The target is a DUF5615 domain-containing protein from Leptospira.

Target sequence: MQVKILADENVDFRIIQKLRESGFTVQSVLEDFRSYGDFEILQIAKKSNSILLTLDKDFGEWVFAHKEDPIGIVLLRYHPKEFQEITNTLFKFLDQHGAKLYGKFAVLTVSKVRVREIHL

Starting minibinder: QNYNKEFGFDNPELLAEYNATRARGEAVVAELRRQGASESAVRKALEFFRRLLFKVIFADFDQDEAAENQ

This is the structural model for those sequences.
Amino acid sequence: MQVKILADENVDFRIIQKLRESGFTVQSVLEDFRSYGDFEILQIAKKSNSILLTLDKDFGEWVFAHKEDPIGIVLLRYHPKEFQEITNTLFKFLDQHGAKLYGKFAVLTVSKVRVREIHL
Amino acid sequence: QNYNKEFGFDNPELLAEYNATRARGEAVVAELRRQGASESAVRKALEFFRRLLFKVIFADFDQDEAAENQ
């Protein structure tokens, strides 16, 4: 089953286009939810059972604090010159992990993938 | 590229801080429940300690990334 992705406004739209071309269901905050605050975006991800794709680590802290409302988050960290590499890393990661990301926080760089969850 | 599902801590001092903070959070929550604290009070304590744990986890990520980007 392909995961649903909610892409935060800071995600390069070219990544969104490539994900859609690959068959992922991707909803863009920039397209559909402009001016929504962080809390509303998290509620949308929760209600749609979407993995939140973002560059903002503050979403990760919120999700960990609210473990009873599990949302999956993928945080991208890369330099603009690394666009192709991070895109490839993201595609491979999503293909391998899918829905297993709910309740987890993943940090992707061009060289490493790190996945964590809170045990408290 | 290695895709690791779950990293252990690279810094043993940060691992020790994580474990101590988790134990402190567990103790606080257990005491609140023993006293009959509201679900709201227990939830707020959990949120407080979870934010502390997140900061320790992310500090470990930041140290590892700094070493790689030398």
């Amino acid at each position: 089953m392909q995961v649903k992705i909610l892409a935060d406004e800071n995600v390069d739209f070219r990544i969104i286009q490539k994900l859609r071309e690959s068959g992922f269901t991707v909803q863009s905050v920039l397209e559909d939810f402009r001016s929504y605050g962080d809390f509303e975006i998290l509620q949308i991800a929760k209600k749609s059972n979407s993995i939140l794709l973002t560059l903002d680590k503050d979403f990760g802290e919120w999700v960990f604090a609210h473990k009873e409302d599990p949302i999956g988050i993928v945080l991208l960290r890369y330099h603009p010159k690394e666009f192709q590499e991070i895109t490839n890393t993201l595609f491979k990661f999503l293909d391998q992990h899918g829905a297993k990301l709910y309740g987890k926080f993943a940090v992707l760089t061009v060289s490493k993938v790190r996945v964590r969850e809170i045990h408290l | 590229q290695n895709y690791n599902k779950e990293f252990g801590f690279d810094n043993p001092e940060l691992l020790a801080e994580y474990n101590a903070t988790r134990a402190r959070g567990e103790a606080v929550v257990a005491e609140l429940r023993r006293q009959g604290a509201s679900e709201s009070a227990v939830r707020k304590a959990l949120e407080f300690f979870r934010r502390l744990l997140f900061k320790v986890i992310f500090a470990d990520f930041d140290q590892d990334e700094a070493a790689e980007n030398q």

Every structure and binding effect here is computed, and none has been measured.

## Round 1: R51Q

Arg51, in the binder's second helix, rests against the target's Glu61 and Ala65. Suppose we introduce R51Q: is binding predicted to drop?

No, it is predicted to stay about level. Gln51 keeps only the Ala65 contact, suggesting that touching Glu61 adds little here. Arg51 stays.

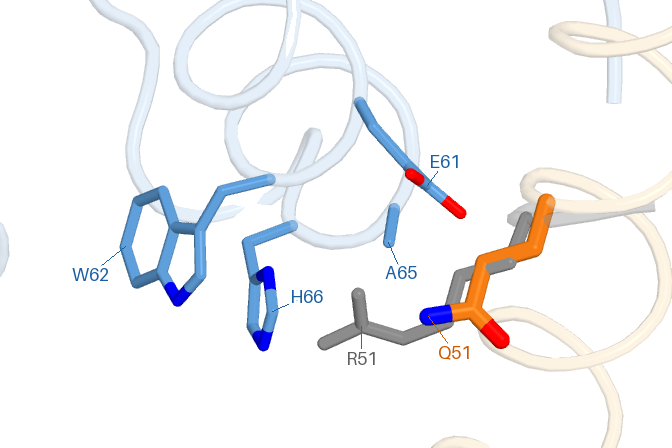
R51Q, with the old side chain gray, the new one orange, and target residues including Glu61 and Ala65 blue. The close-ups each come from a single predicted structure, whose polar contacts are dashed; a bond that most other predictions lack is treated as absent in the text.

## Round 2: F54N

Further along that helix, Phe54 nestles among the target's Gly60, Glu61, Phe64 and Phe105. Does F54N improve predicted binding?

No, the variant is predicted to bind worse and is dropped. Its placement is uncertain, but a small polar amide probably cannot replace a ring in this aromatic patch.

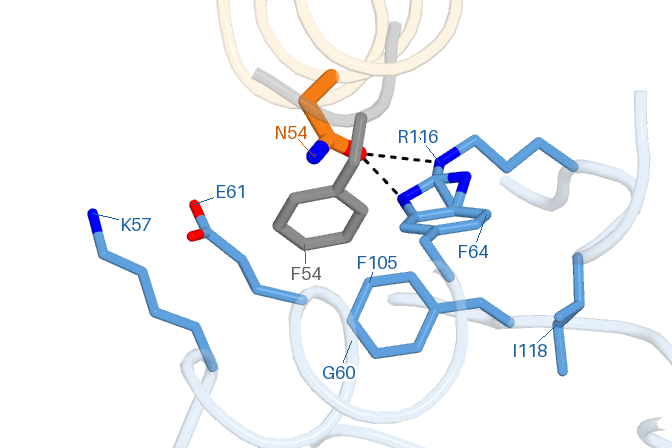
F54N with target Gly60, Glu61, Phe64 and Phe105.

## Round 3: R50H

The binder's Arg50, also in the second helix, touches target Phe64, Ala65, Lys67 and Ile118. It hydrogen-bonds to the target backbone at Ala65 and Leu120 and forms a salt bridge with target Glu68. Which way does R50H move predicted binding?

Downward, so Arg50 stays. The new contacts cannot be modelled reliably, though histidine likely lacks the reach and steady positive charge that these partners favor.

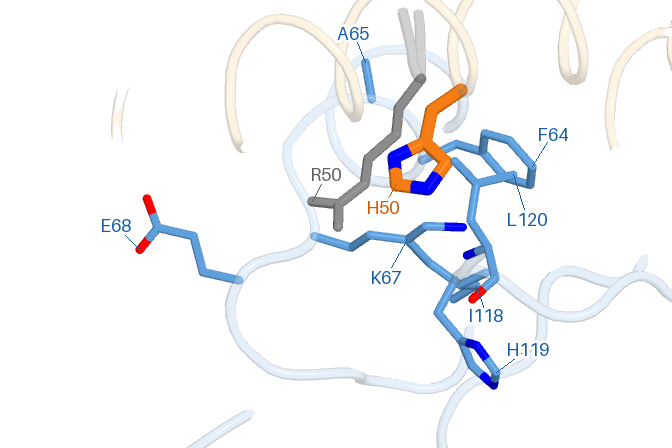
R50H with target Phe64, Ala65, Glu68 and Leu120.

## Round 4: F7Q

Phe7, on the binder's strand, makes a backbone hydrogen bond to target Arg116. Is F7Q expected to increase affinity?

No, little change is expected, and Phe7 remains. Gln7 only grazes target Val115 and Arg116, while binder Asp10 and Asp60 gain salt bridges to target Arg114 that may compensate.

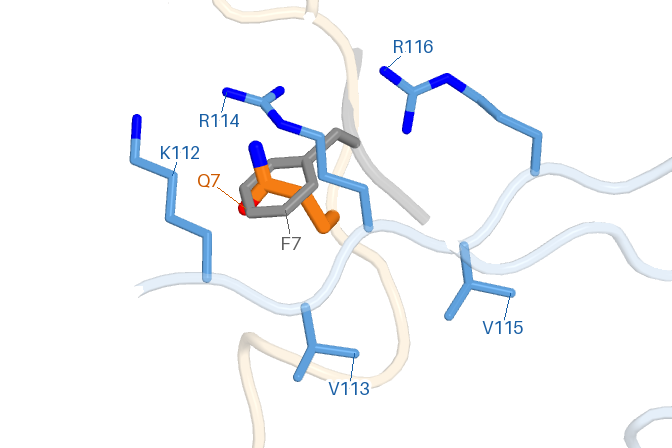
F7Q with target Arg114, Val115 and Arg116.

## Round 5: F58M

In the binder's second helix, Phe58 lies against target Lys57, Leu75, Arg77 and Phe105. Does F58M leave predicted binding unchanged?

No, predicted binding goes up, making this the best design so far. Met58 touches just Leu75, but binder Gly8 gains a backbone hydrogen bond to target Arg114, and binder Asp10 a salt bridge to it. Flexible methionine may keep the site hydrophobic while letting the binder settle differently.

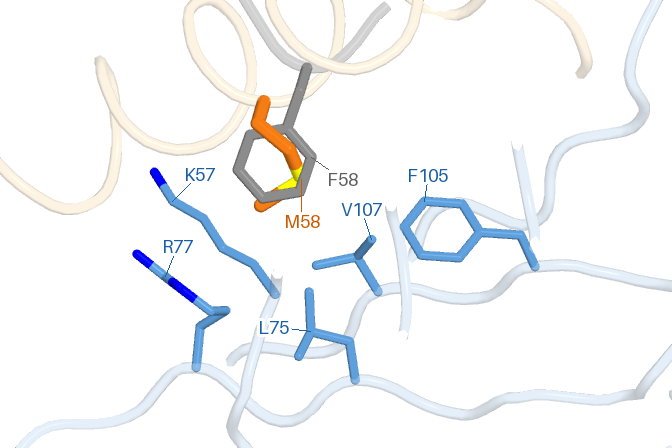
F58M with target Lys57, Leu75, Arg77 and Phe105.

## Round 6: D10A

With F58M carried forward, the binder's loop residue Asp10 forms salt bridges with target Lys112 and Arg114. Would D10A loosen the modelled grip?

No, the modelled grip stays about the same, and Asp10 is kept. Ala10 has no lasting target contact, but binder Asp64 now pairs with Arg114, perhaps covering the loss.

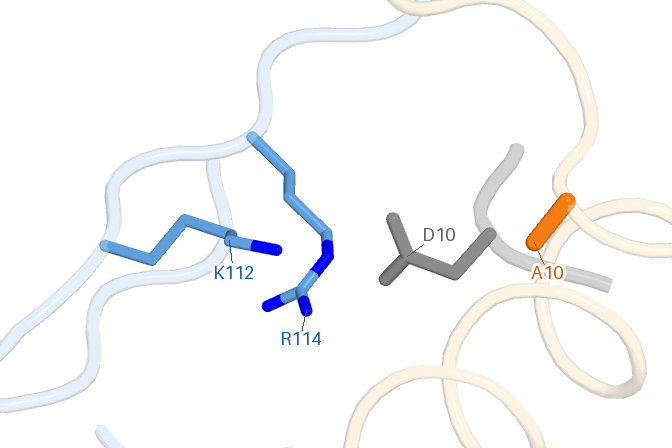
D10A with target Lys112 and Arg114.

## Round 7: N4R

Asn4, on the binder's strand, only brushes target His97 and Val115. If N4R goes in, is binding predicted to fall?

No, it is predicted to hold roughly steady, so Asn4 stays. Arg4 merely skims target Arg114, and neither side chain seems to contribute much.

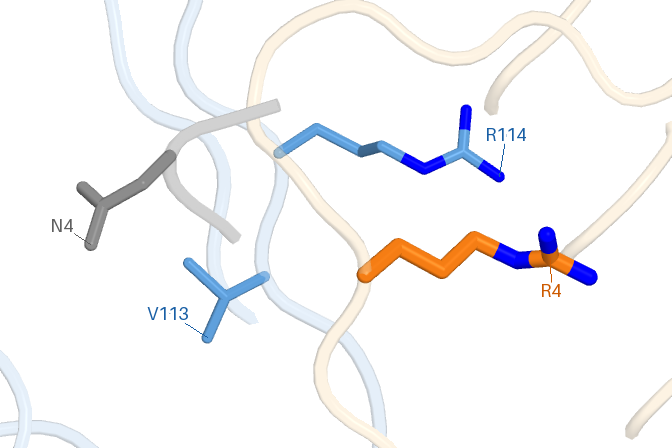
N4R with target Val113 and Arg114, the old binder overlaid on the new pose.

## Round 8: F61Q

The binder's Phe61, in the second helix, contacts target Arg77, Val107, Thr109, Lys112 and Arg114. In which direction, if any, does F61Q shift predicted binding?

Upward, and F58M/F61Q becomes the best design so far. Gln61 still touches Val107 and hydrogen-bonds to target Arg116, while binder Asp60 and Asp64 gain salt bridges to Arg114. An amide probably suits this positively charged neighborhood better than a bulky ring.

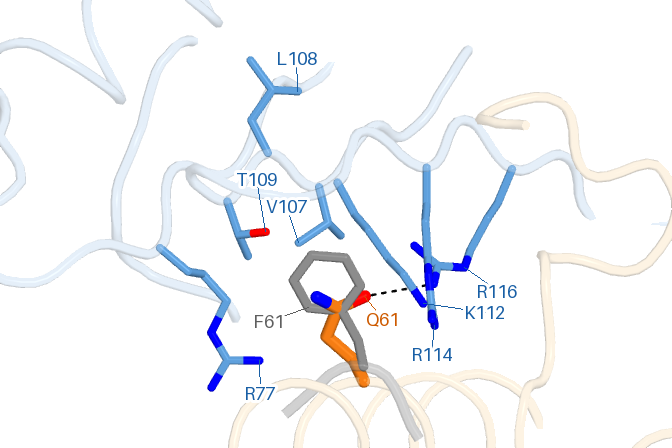
F61Q with target Arg77, Val107, Arg114 and Arg116.

## Round 9: R24E

Arg24, in the binder's first helix, has no consistent contact with the target. Should we expect R24E to raise affinity?

No, expected affinity is about the same, and the replacement is set aside. Glu24 also finds no target partner, which likely explains why reversing the charge matters so little.

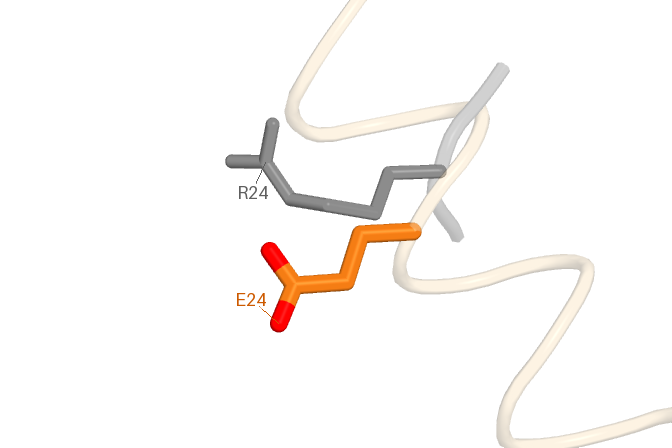
R24E, with no target residue near enough to show.

## Round 10: E68Q

Near the end of its second helix, the binder's own Glu68 hydrogen-bonds to target Ser111. Does E68Q leave predicted binding where it is?

Yes, essentially, and the glutamate stays. Gln68 also bonds to Ser111, so this contact apparently needs no charge.

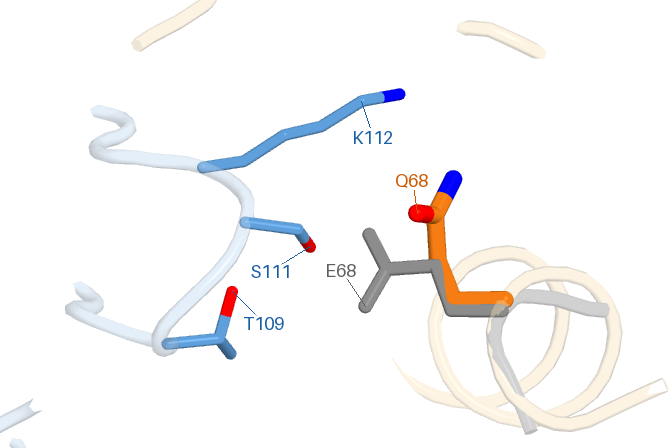
E68Q with target Thr109, Ser111 and Lys112.

## Round 11: N2G

Asn2, in the binder's opening loop, makes glancing contact with target Arg114. Would the N2G variant lose grip?

No, its predicted grip hardly changes, and Asn2 remains. Gly2 makes no regular target contact, but there was probably little to lose.

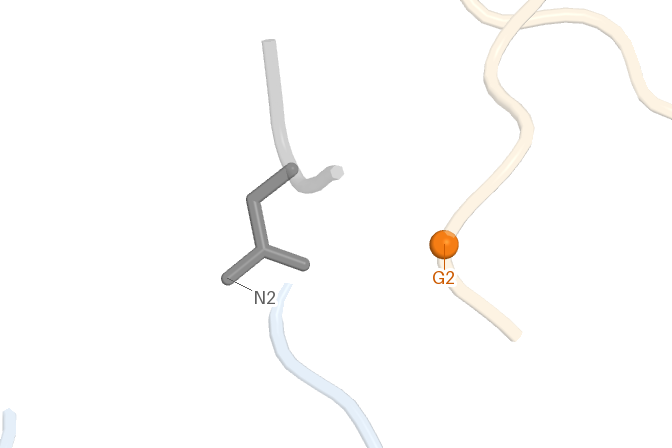
N2G, the old binder overlaid on the new pose, with no target residue near enough to show.

## Round 12: R50D

The binder's Arg50 still touches target Phe64, Ala65, Lys67 and Ile118, bonds to the target backbone and pairs with target Glu68. Suppose we make R50D: is binding predicted to drop?

Yes, it is predicted to drop sharply, so Arg50 stays. Asp50 touches Phe64 and forms a salt bridge with Lys67, but the backbone hydrogen bonds and the Glu68 pairing vanish. As with histidine, the likely problem is losing arginine's long, positive, hydrogen-bonding side chain.

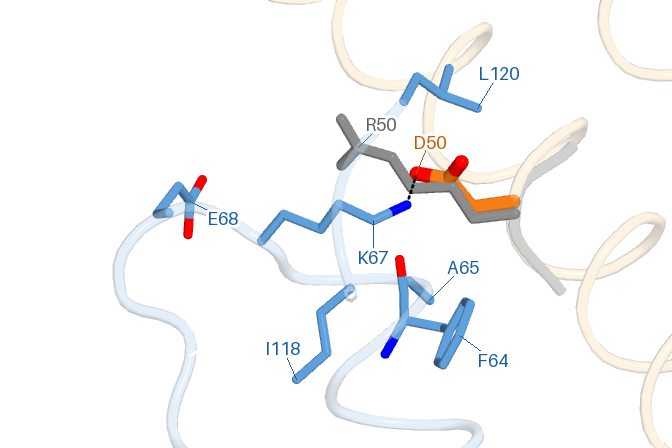
R50D with target Phe64, Lys67, Glu68 and Leu120.

## Round 13: E47L

One helical turn earlier, the binder's Glu47 leans on target Ala65. Which way does predicted binding go with E47L?

Downward, and Glu47 is retained. Leu47 touches both Ala65 and target His66, but binder Arg50 loses its salt bridge to target Glu68, and binder Arg51 its contact with target Glu61. The binder's glutamate may help position these nearby arginines.

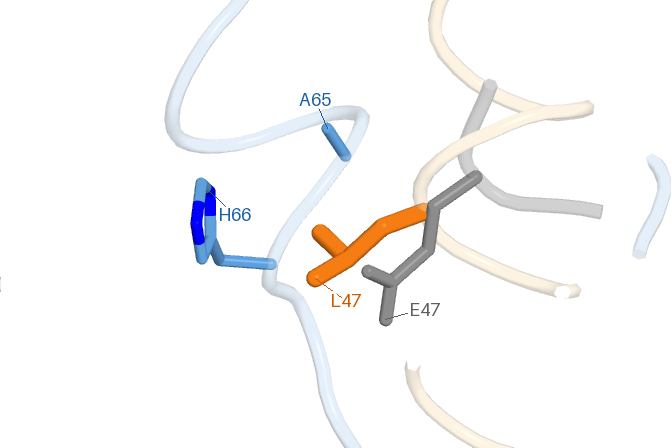
E47L with target Ala65 and His66.

## Round 14: K5V

Lys5, on the binder's strand, has no stable partner on the target. Is K5V expected to increase affinity?

Yes, an increase is expected, and K5V joins the best design so far. Val5 settles against target Phe93 and His97, while binder Tyr3 gains contacts with target Thr89 and Lys92 and a hydrogen bond to Phe93's backbone. Valine is hydrophobic and favors strands, which may help seat this segment, even though binder Arg43 loses its salt bridge to target Glu68.

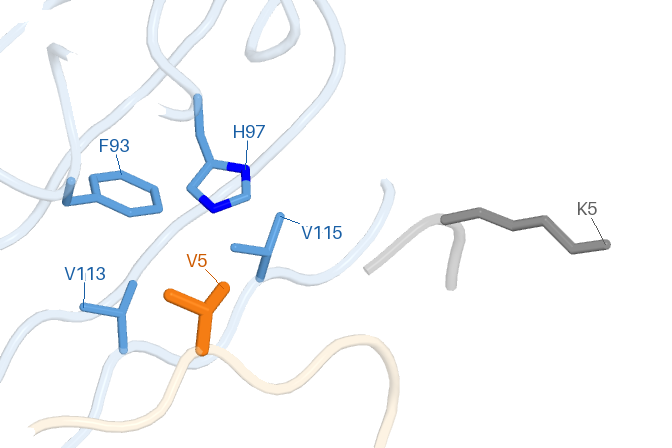
K5V with target Phe93, His97, Val113 and Val115, the old binder overlaid on the new pose.

## Round 15: I57Y

Ile57, in the binder's second helix, sits against target Phe64, Phe105 and Arg116. Does I57Y leave predicted binding unchanged?

No, predicted binding falls steeply, and Ile57 stays. Tyr57 hydrogen-bonds to the backbone of target Glu117 but loses Phe105, and the backbone bond between binder Gly8 and target Val115 disappears. The larger ring may crowd the site and disturb the strand pairing.

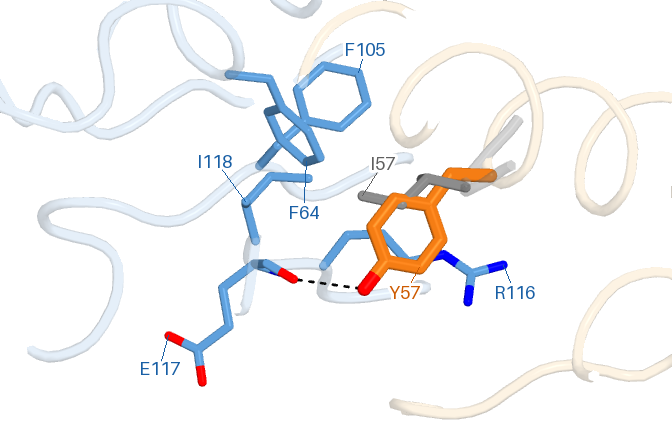
I57Y with target Phe64, Phe105, Arg116 and Glu117.

## Round 16: F9E

Phe9, in the loop after the binder's strand, rests on target Arg116. Would F9E cost the binder its grip?

Yes, the predicted grip loosens greatly, so Phe9 is kept. The binder shifts, Glu9 makes a backbone hydrogen bond to target Arg114, and binder Tyr3 loses target Thr89, Lys92 and Phe93. The ring seems to steady this region in a way that a negative charge cannot, even near arginines.

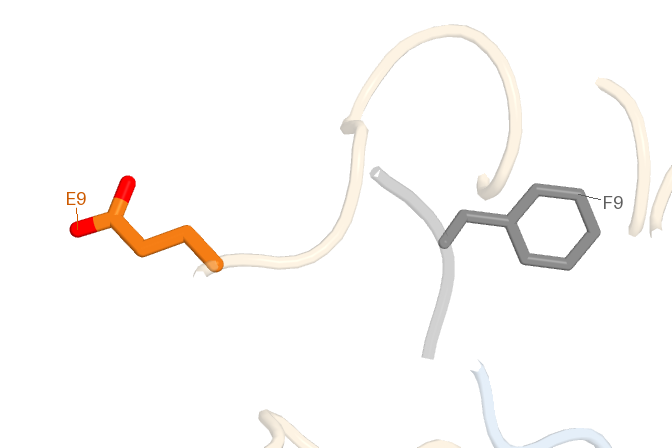
F9E, the old binder overlaid on the new pose, with no target residue near enough to show.

## What this target wants

The best design overall carries K5V/F58M/F61Q and is predicted to bind far better than the start.

Final sequence: QNYNVEFGFDNPELLAEYNATRARGEAVVAELRRQGASESAVRKALEFFRRLLFKVIMADQDQDEAAENQ

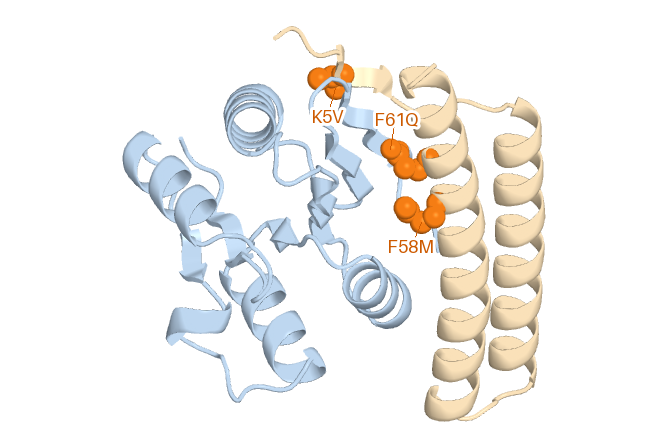
The final complex, with the target pale blue, the binder pale orange and the replaced side chains as orange spheres.

The predictions favor a binder that holds on with both a helix and a strand. On the helix, they favor aromatic Phe54 and compact, hydrophobic Ile57 against target Phe64 and Phe105, with long Arg50 reaching the target backbone and Glu47 nearby. Flexible Met58 and polar Gln61 are each preferred to phenylalanine.

The binder's strand pairs with the target backbone between Ser111 and Val115. Here the predictions favor a small hydrophobic side chain at binder position 5, facing target Phe93 and His97, and a ring at position 9, against target Arg116. Acidic binder residues complement the target's Arg77, Lys112 and Arg114, although removing the charge at binder position 10 or 68 alone changes little. The replacements tried at positions 2, 4, 7, 24 and 51 are similarly neutral.

The predictions argue against shortening Arg50, trading Phe9 or Phe54 for polar side chains, enlarging Ile57 to tyrosine, or putting leucine at position 47. In these models, a new contact is a poor bargain when established ones disappear with it.